Researcher: The target is bacterioferritin, an iron-storage protein, from Sporomusa. Which site does our 66-residue minibinder face?

Target sequence: MKGNPQLIETLNSLLADELSAINQYIVHSEMCANWGYDKLHNRFEQRAISEMKHAEKLIARILFLEGTPIVSKLKEIHIGSDIPKQLEYDHAAEEGAIAAYNAAIKLAGDVNDFATREILEEILNDEDRHIDGIEELQDQISHMTLPIFLTTQVE

Starting binder: SERARIRAEFERVYREAKELAGGDTLASGIIDGHHRLFDEMETPAGMRMVLSLLEQVKAKIAAANQ

The predicted pose of the binder on its target:
Amino acid sequence: MKGNPQLIETLNSLLADELSAINQYIVHSEMCANWGYDKLHNRFEQRAISEMKHAEKLIARILFLEGTPIVSKLKEIHIGSDIPKQLEYDHAAEEGAIAAYNAAIKLAGDVNDFATREILEEILNDEDRHIDGIEELQDQISHMTLPIFLTTQVE
Amino acid sequence: SERARIRAEFERVYREAKELAGGDTLASGIIDGHHRLFDEMETPAGMRMVLSLLEQVKAKIAAANQ
């Protein structure tokens, strides 16, 4: 099925966002593993896997619309030197994703592609869960302090 | 098969990246993280996506080594 060119371009922009998030989250995940915080490592890795599944859905939809998925263009990533900074950068990445998905959902509706809109709404729900999870960790650090929080992240 | 060819290329790039990382534990961990992501892919398109990510990681390591 031949899709709307603007929508395909937007799906490829979302795909670039997802690829950048995957790399950022894996780097943060492995930094946590390197410091010995295995619970944070596992949590950040699972978020990266979630973003990969979003990227697969975007690729499949672009192909269905007879577009060409672009997987070689990444956007800038931001690596935090400590865990509060990692959470700050990851929170900003999720905020940017939520804004971009909301704009893409509107466009999909404007061009009468409601199947794409449904796919994007499902992904947006996951992004809400991701940012909620990041904010939970930030709140825990605020409530108990970083050193105490980190004692709960070993193993 | 197509999946087998993509995996063979991924494993080649993986070995090259690990060699370039040398004793750098963080770089090596990042490369291993991409291998775990690759193993999660169910489609050739998803597998190619992660291969592209690993190629870019390898290029960054190579650039850092000069």

Modeller: It faces a surface of helices and an adjoining loop, where hydrophobic and charged side chains mix. Every statement about binding here comes from a predicted interface, so structures and outcomes alike are computed, not measured.

Researcher: What does L53V do, in the binder's third helix?

Modeller: Predicted affinity is lower. Leucine rests against target Leu19, Ile22 and Leu74, whereas valine only grazes Leu19, probably because it is too short to reach across this hydrophobic patch. Leucine stays.

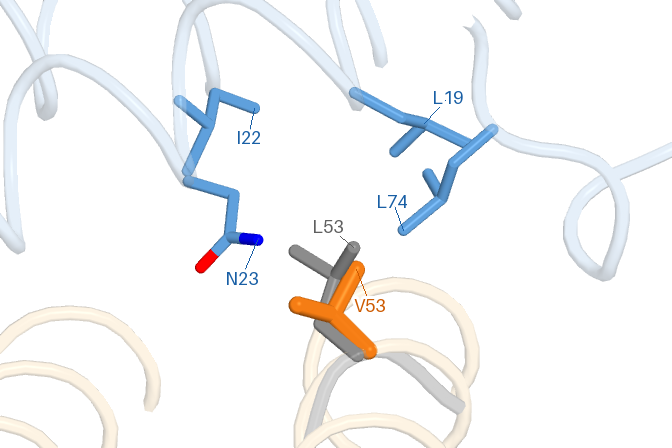
L53V beside target Leu19, Ile22, Asn23 and Leu74, with the old side chain gray, the new one orange and target residues blue. Dashes in these pictures mark polar contacts in a single prediction; the text follows the consensus of the predictions, so the two can differ.

Researcher: And A62K, farther along that helix?

Modeller: The prediction is essentially unchanged. Neither side chain makes lasting contact with the target, and the start remains the working design.

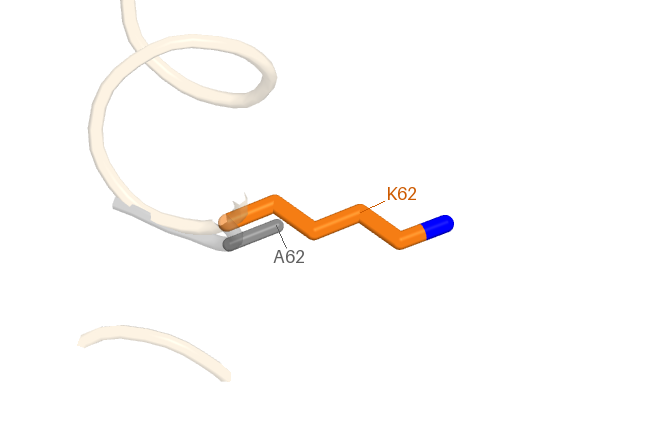
A62K, with no target residue near enough to draw.

Researcher: What about G33A, in the second helix?

Modeller: It comes out ahead in the prediction and is kept. Glycine only brushes target Glu30 and Glu45, while alanine's methyl group settles against Glu30. That packing, or a steadier helix, may outweigh two losses in this setting: binder His34's hydrogen bond to target Asn23, and binder Leu53's contact with target Ile22.

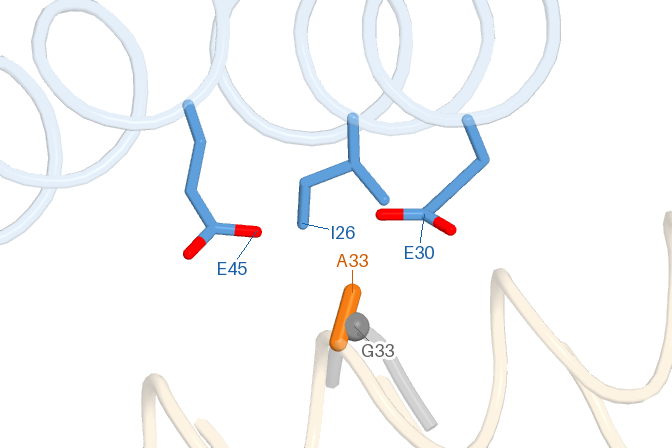
G33A with target Ile26, Glu30 and Glu45.

Researcher: How does L26R fare, earlier in the same helix?

Modeller: It is predicted to bind much more weakly, so leucine stays. Leucine lies against target Glu30 and Met31, but arginine finds no stable partner, despite the nearby acid. Binder Thr25 also loses its hydrogen bond to target Asn34, and binder Met49 leaves target Val71. The position seems to need nonpolar packing.

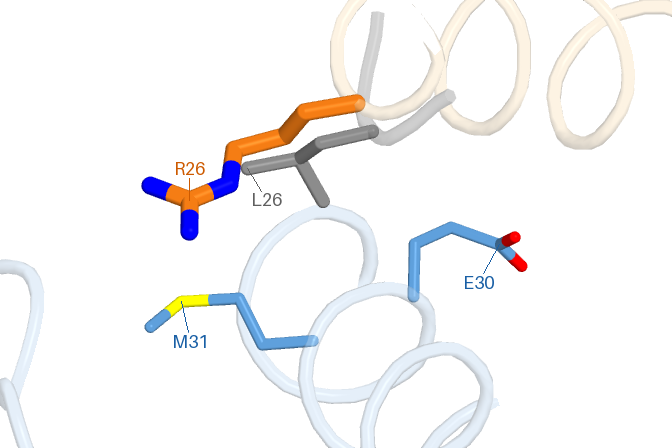
L26R with target Glu30 and Met31.

Researcher: Suppose G29N, in the second helix, comes with L53V?

Modeller: The predicted effect is strongly negative, and both are dropped. Asparagine, like glycine, hardly reaches target Glu30. Valine gives up packing against target Leu19 and Leu74, and the hydrogen bond to target Asn34 goes, though binder Ala33 gains target Ile26. Valine was unfavorable alone, but asparagine's share cannot be separated.

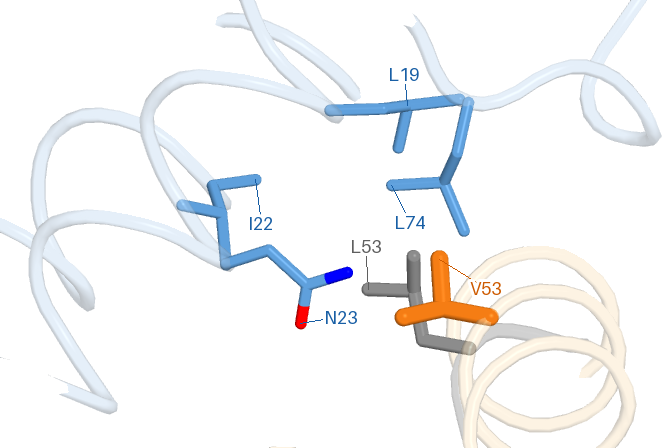
L53V with target Leu19, Ile22, Asn23 and Leu74.

Researcher: What happens with T25S, in the second helix?

Modeller: Predicted binding holds level. Both side chains carry a hydroxyl and both residues hydrogen-bond to target Asn34, so threonine's methyl looks dispensable. The working design keeps threonine.

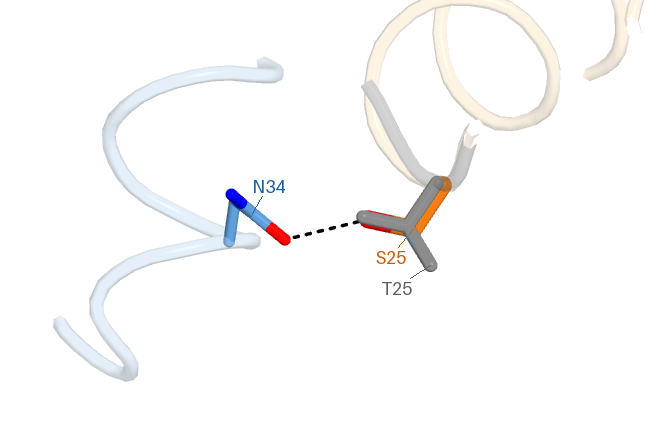
T25S with target Asn34.

Researcher: And M49W, in the third helix?

Modeller: Predicted affinity is far lower. Methionine nestles among target Leu19, Met52, Ala55, Ile59 and Val71. Tryptophan keeps those and adds Leu15 and Ile22, but binder Ser52 loses its hydrogen bond to the target's Val71 backbone, and binder Ile30 loses target Val27. The rigid ring may displace its neighbors, so methionine stays.

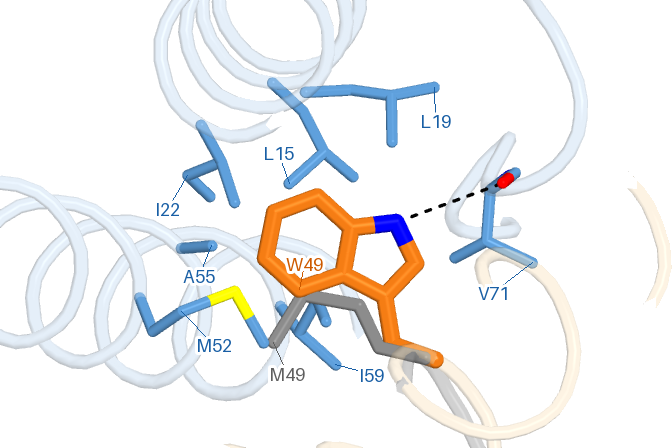
M49W among target Leu15, Leu19, Ile22, Met52, Ala55, Ile59 and Val71.

Researcher: What of A45P with S52T, also in that helix?

Modeller: The pair is predicted to bind more tightly, and both carry forward. Alanine only skims target Ile59, while proline sits against target Leu63. Threonine trades serine's backbone hydrogen bond for packing against target Val71. Binder Glu40 gains a salt bridge to target Lys53 and binder Arg36 packs against target Glu45, though binder Ile30 loses target Val27. Added nonpolar contact may help, but neither edit is isolated.

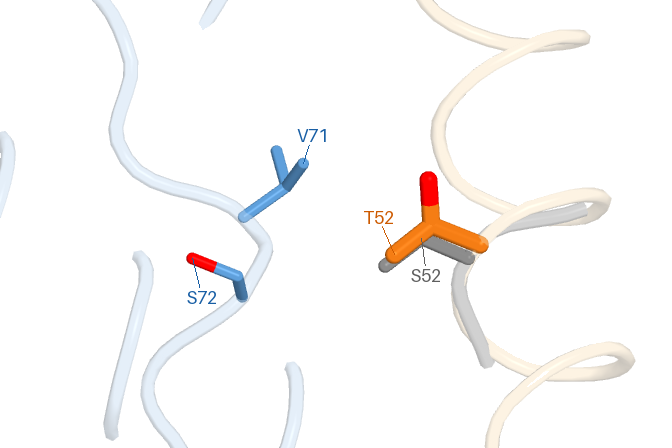
S52T with target Val71 and Ser72.

Researcher: How about E9A in the first helix, with E40Q in the second?

Modeller: They make no appreciable predicted difference, and neither is kept. Binder position 9 has no stable target contact either way. Neutral glutamine loses the salt bridge to target Lys53 and most contact with Ile49, while binder Met41 leaves target Glu56. That bridge appears inessential.

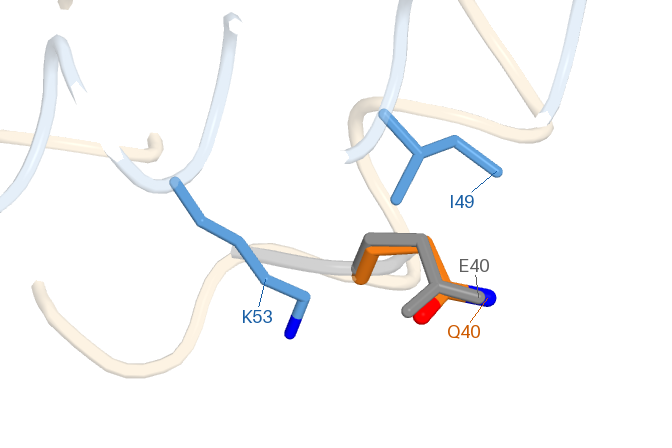
E40Q with target Ile49 and Lys53.

Researcher: What does L37G do, in the second helix?

Modeller: Predicted affinity is higher, and glycine joins the working design. Leucine presses against target Ile26, Ile49 and Met52, while glycine scarcely reaches the latter two. Binder Ala33 shifts from target Glu30 to Ile26, binder Met41 gains target Lys53, and binder Leu53 regains target Ile22, though binder Val50 loses target Met52. Removing bulk may let the helices seat better.

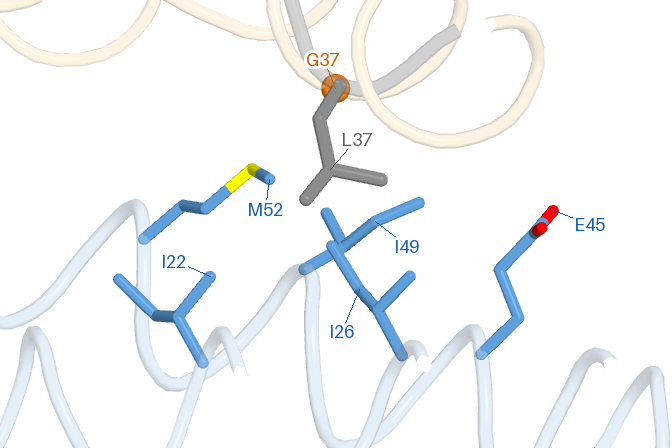
L37G with target Ile22, Ile26, Glu45, Ile49 and Met52.

Researcher: And L26M?

Modeller: It ties in the prediction, so leucine remains. Methionine preserves packing against target Glu30 and Met31 and adds Val27, consistent with a nonpolar preference. Binder Arg36 loses its salt bridge to target Glu30.

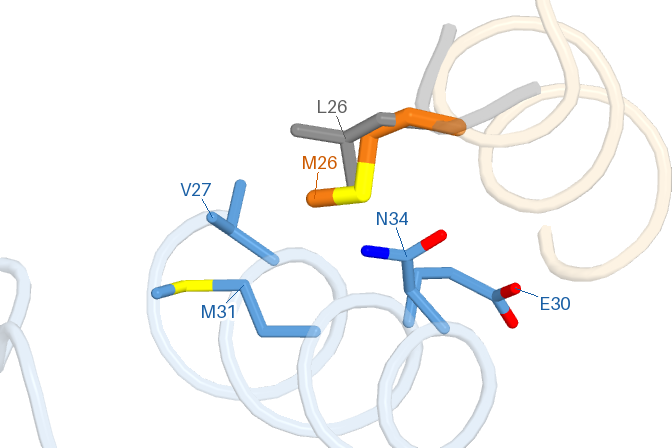
L26M with target Val27, Glu30, Met31 and Asn34.

Researcher: What if L26F comes with A33G?

Modeller: Predicted affinity is about the same, and neither is adopted. Phenylalanine covers target Glu30 and Met31 as leucine does. Glycine gives up target Ile26, while binder Ile30 regains target Val27. Alanine may matter less in this background, or phenylalanine may compensate.

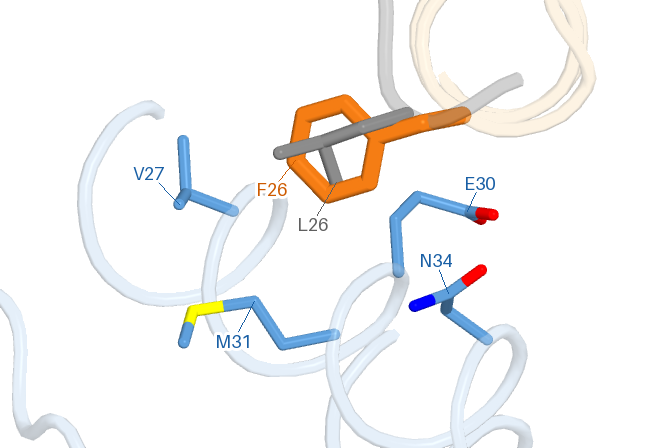
L26F with target Val27, Glu30, Met31 and Asn34.

Researcher: How do R36K, in the second helix, and E42R, in the following loop, fare?

Modeller: The predicted effect is neutral, leaving the working design as it is. Arginine at binder position 36 forms salt bridges with target Glu30 and Glu45, and lysine retains only the latter. Binder position 42 hydrogen-bonds to target Glu56 through its backbone, which may explain why it tolerates charge reversal.

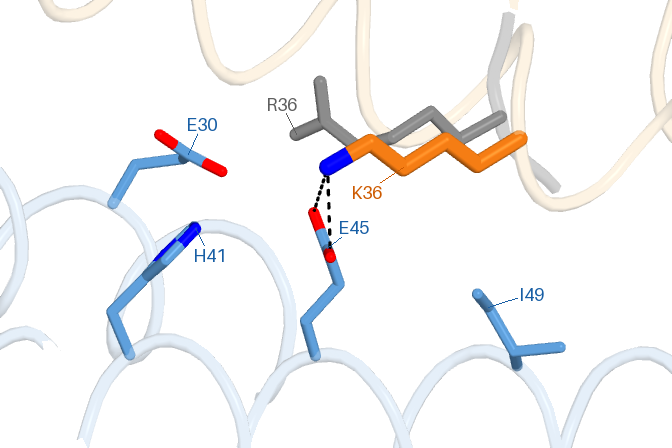
R36K with target Glu30, His41, Glu45 and Ile49.

Researcher: And L26F with R36I?

Modeller: The prediction hardly moves, and neither is kept. Phenylalanine again preserves leucine's contacts. Isoleucine exchanges both salt bridges for packing against target Ile49, and binder His34 loses target Ile26.

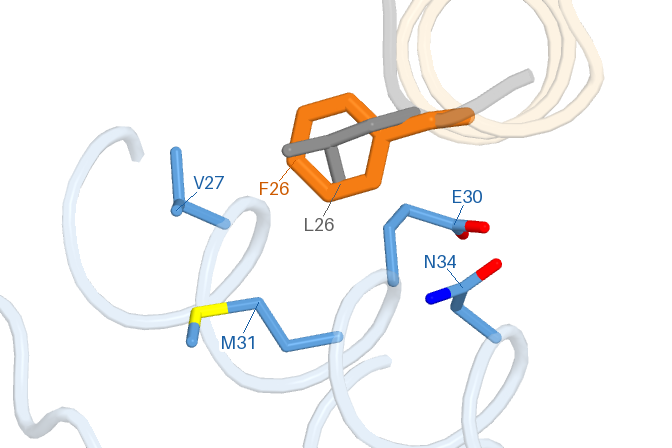
L26F beside target Val27, Glu30, Met31 and Asn34.

Researcher: What about R36S alone?

Modeller: It is predicted to bind about as well, so arginine stays. Serine merely grazes target Glu45 and Ile49, while binder Glu40 adds packing against target Lys53. This trial suggests arginine's salt bridges contribute little overall, perhaps because water competes for the charges.

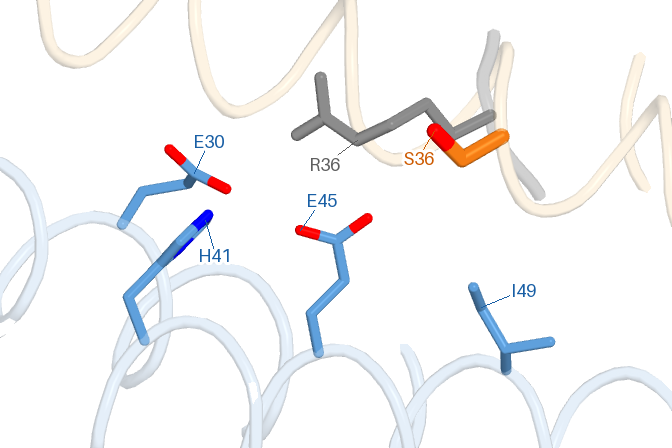
R36S with target Glu30, His41, Glu45 and Ile49.

Researcher: What follows from I31V with E40H, both in the second helix?

Modeller: Predicted binding is similar, and neither carries forward. Binder position 31 has no regular target partner either way. Histidine keeps target Ile49 and lies against Lys53 in place of the salt bridge, so packing may suffice.

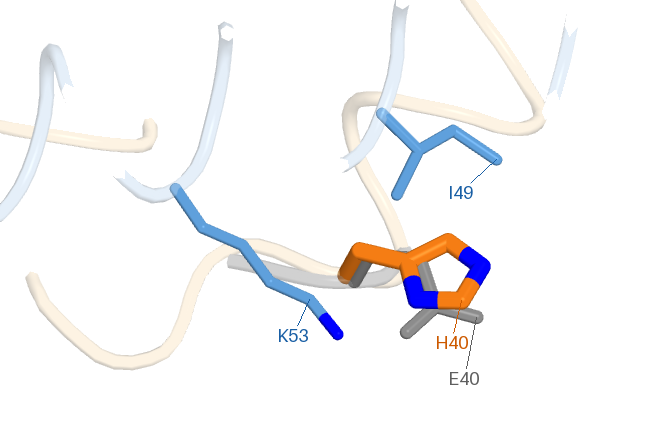
E40H with target Ile49 and Lys53.

Researcher: And R36H together with the loop edit M41Y?

Modeller: They come out far behind in the prediction and are dropped. Before the edits, arginine pairs with target Glu30 and Glu45, and methionine lies against target Met52, Lys53 and Glu56. Afterward the binder cannot be placed reliably, so contacts cannot explain the result. Tolerance at binder position 36 casts suspicion on the bulky tyrosine, without proving it responsible.

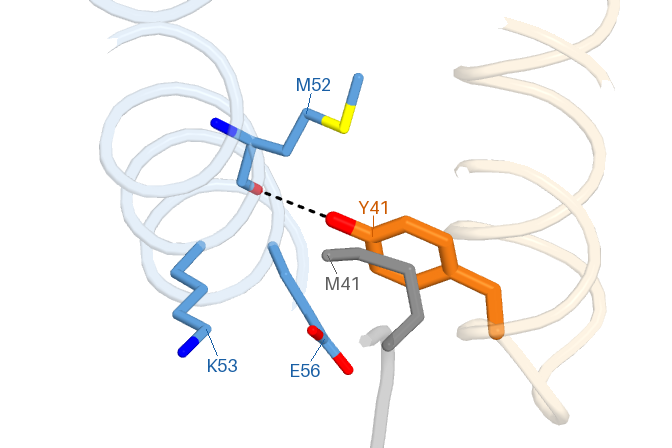
M41Y with target Met52, Lys53 and Glu56.

Researcher: Which design is best overall?

Modeller: The one carrying G33A, L37G, A45P and S52T. Its modelled interface is confident, and its predicted affinity is far higher than the start's.

Final binder: SERARIRAEFERVYREAKELAGGDTLASGIIDAHHRGFDEMETPPGMRMVLTLLEQVKAKIAAANQ

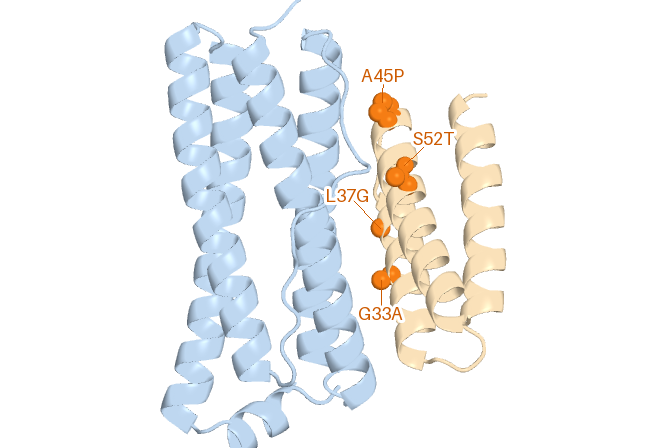
The final complex, with the target pale blue, the binder pale orange and side chains that differ from the start as orange spheres.

Researcher: So what does this target want from a binder?

Modeller: The predictions favor nonpolar side chains that fit: flexible Met49 in the target's patch around Leu19, Met52 and Ile59, Leu53 reaching target Leu19 and Ile22, and leucine, methionine or phenylalanine at binder position 26 against target Glu30 and Met31. They also favor small residues at binder positions 33 and 37, and Pro45 with Thr52 as a pair. The binder's loop holds target Glu56 through hydrogen bonds, and its Met41 is probably best retained, while the salt bridges from binder positions 36 and 40 look replaceable. In the binder, the predictions argue against arginine at 26, tryptophan at 49, valine at 53, and His36 combined with Tyr41.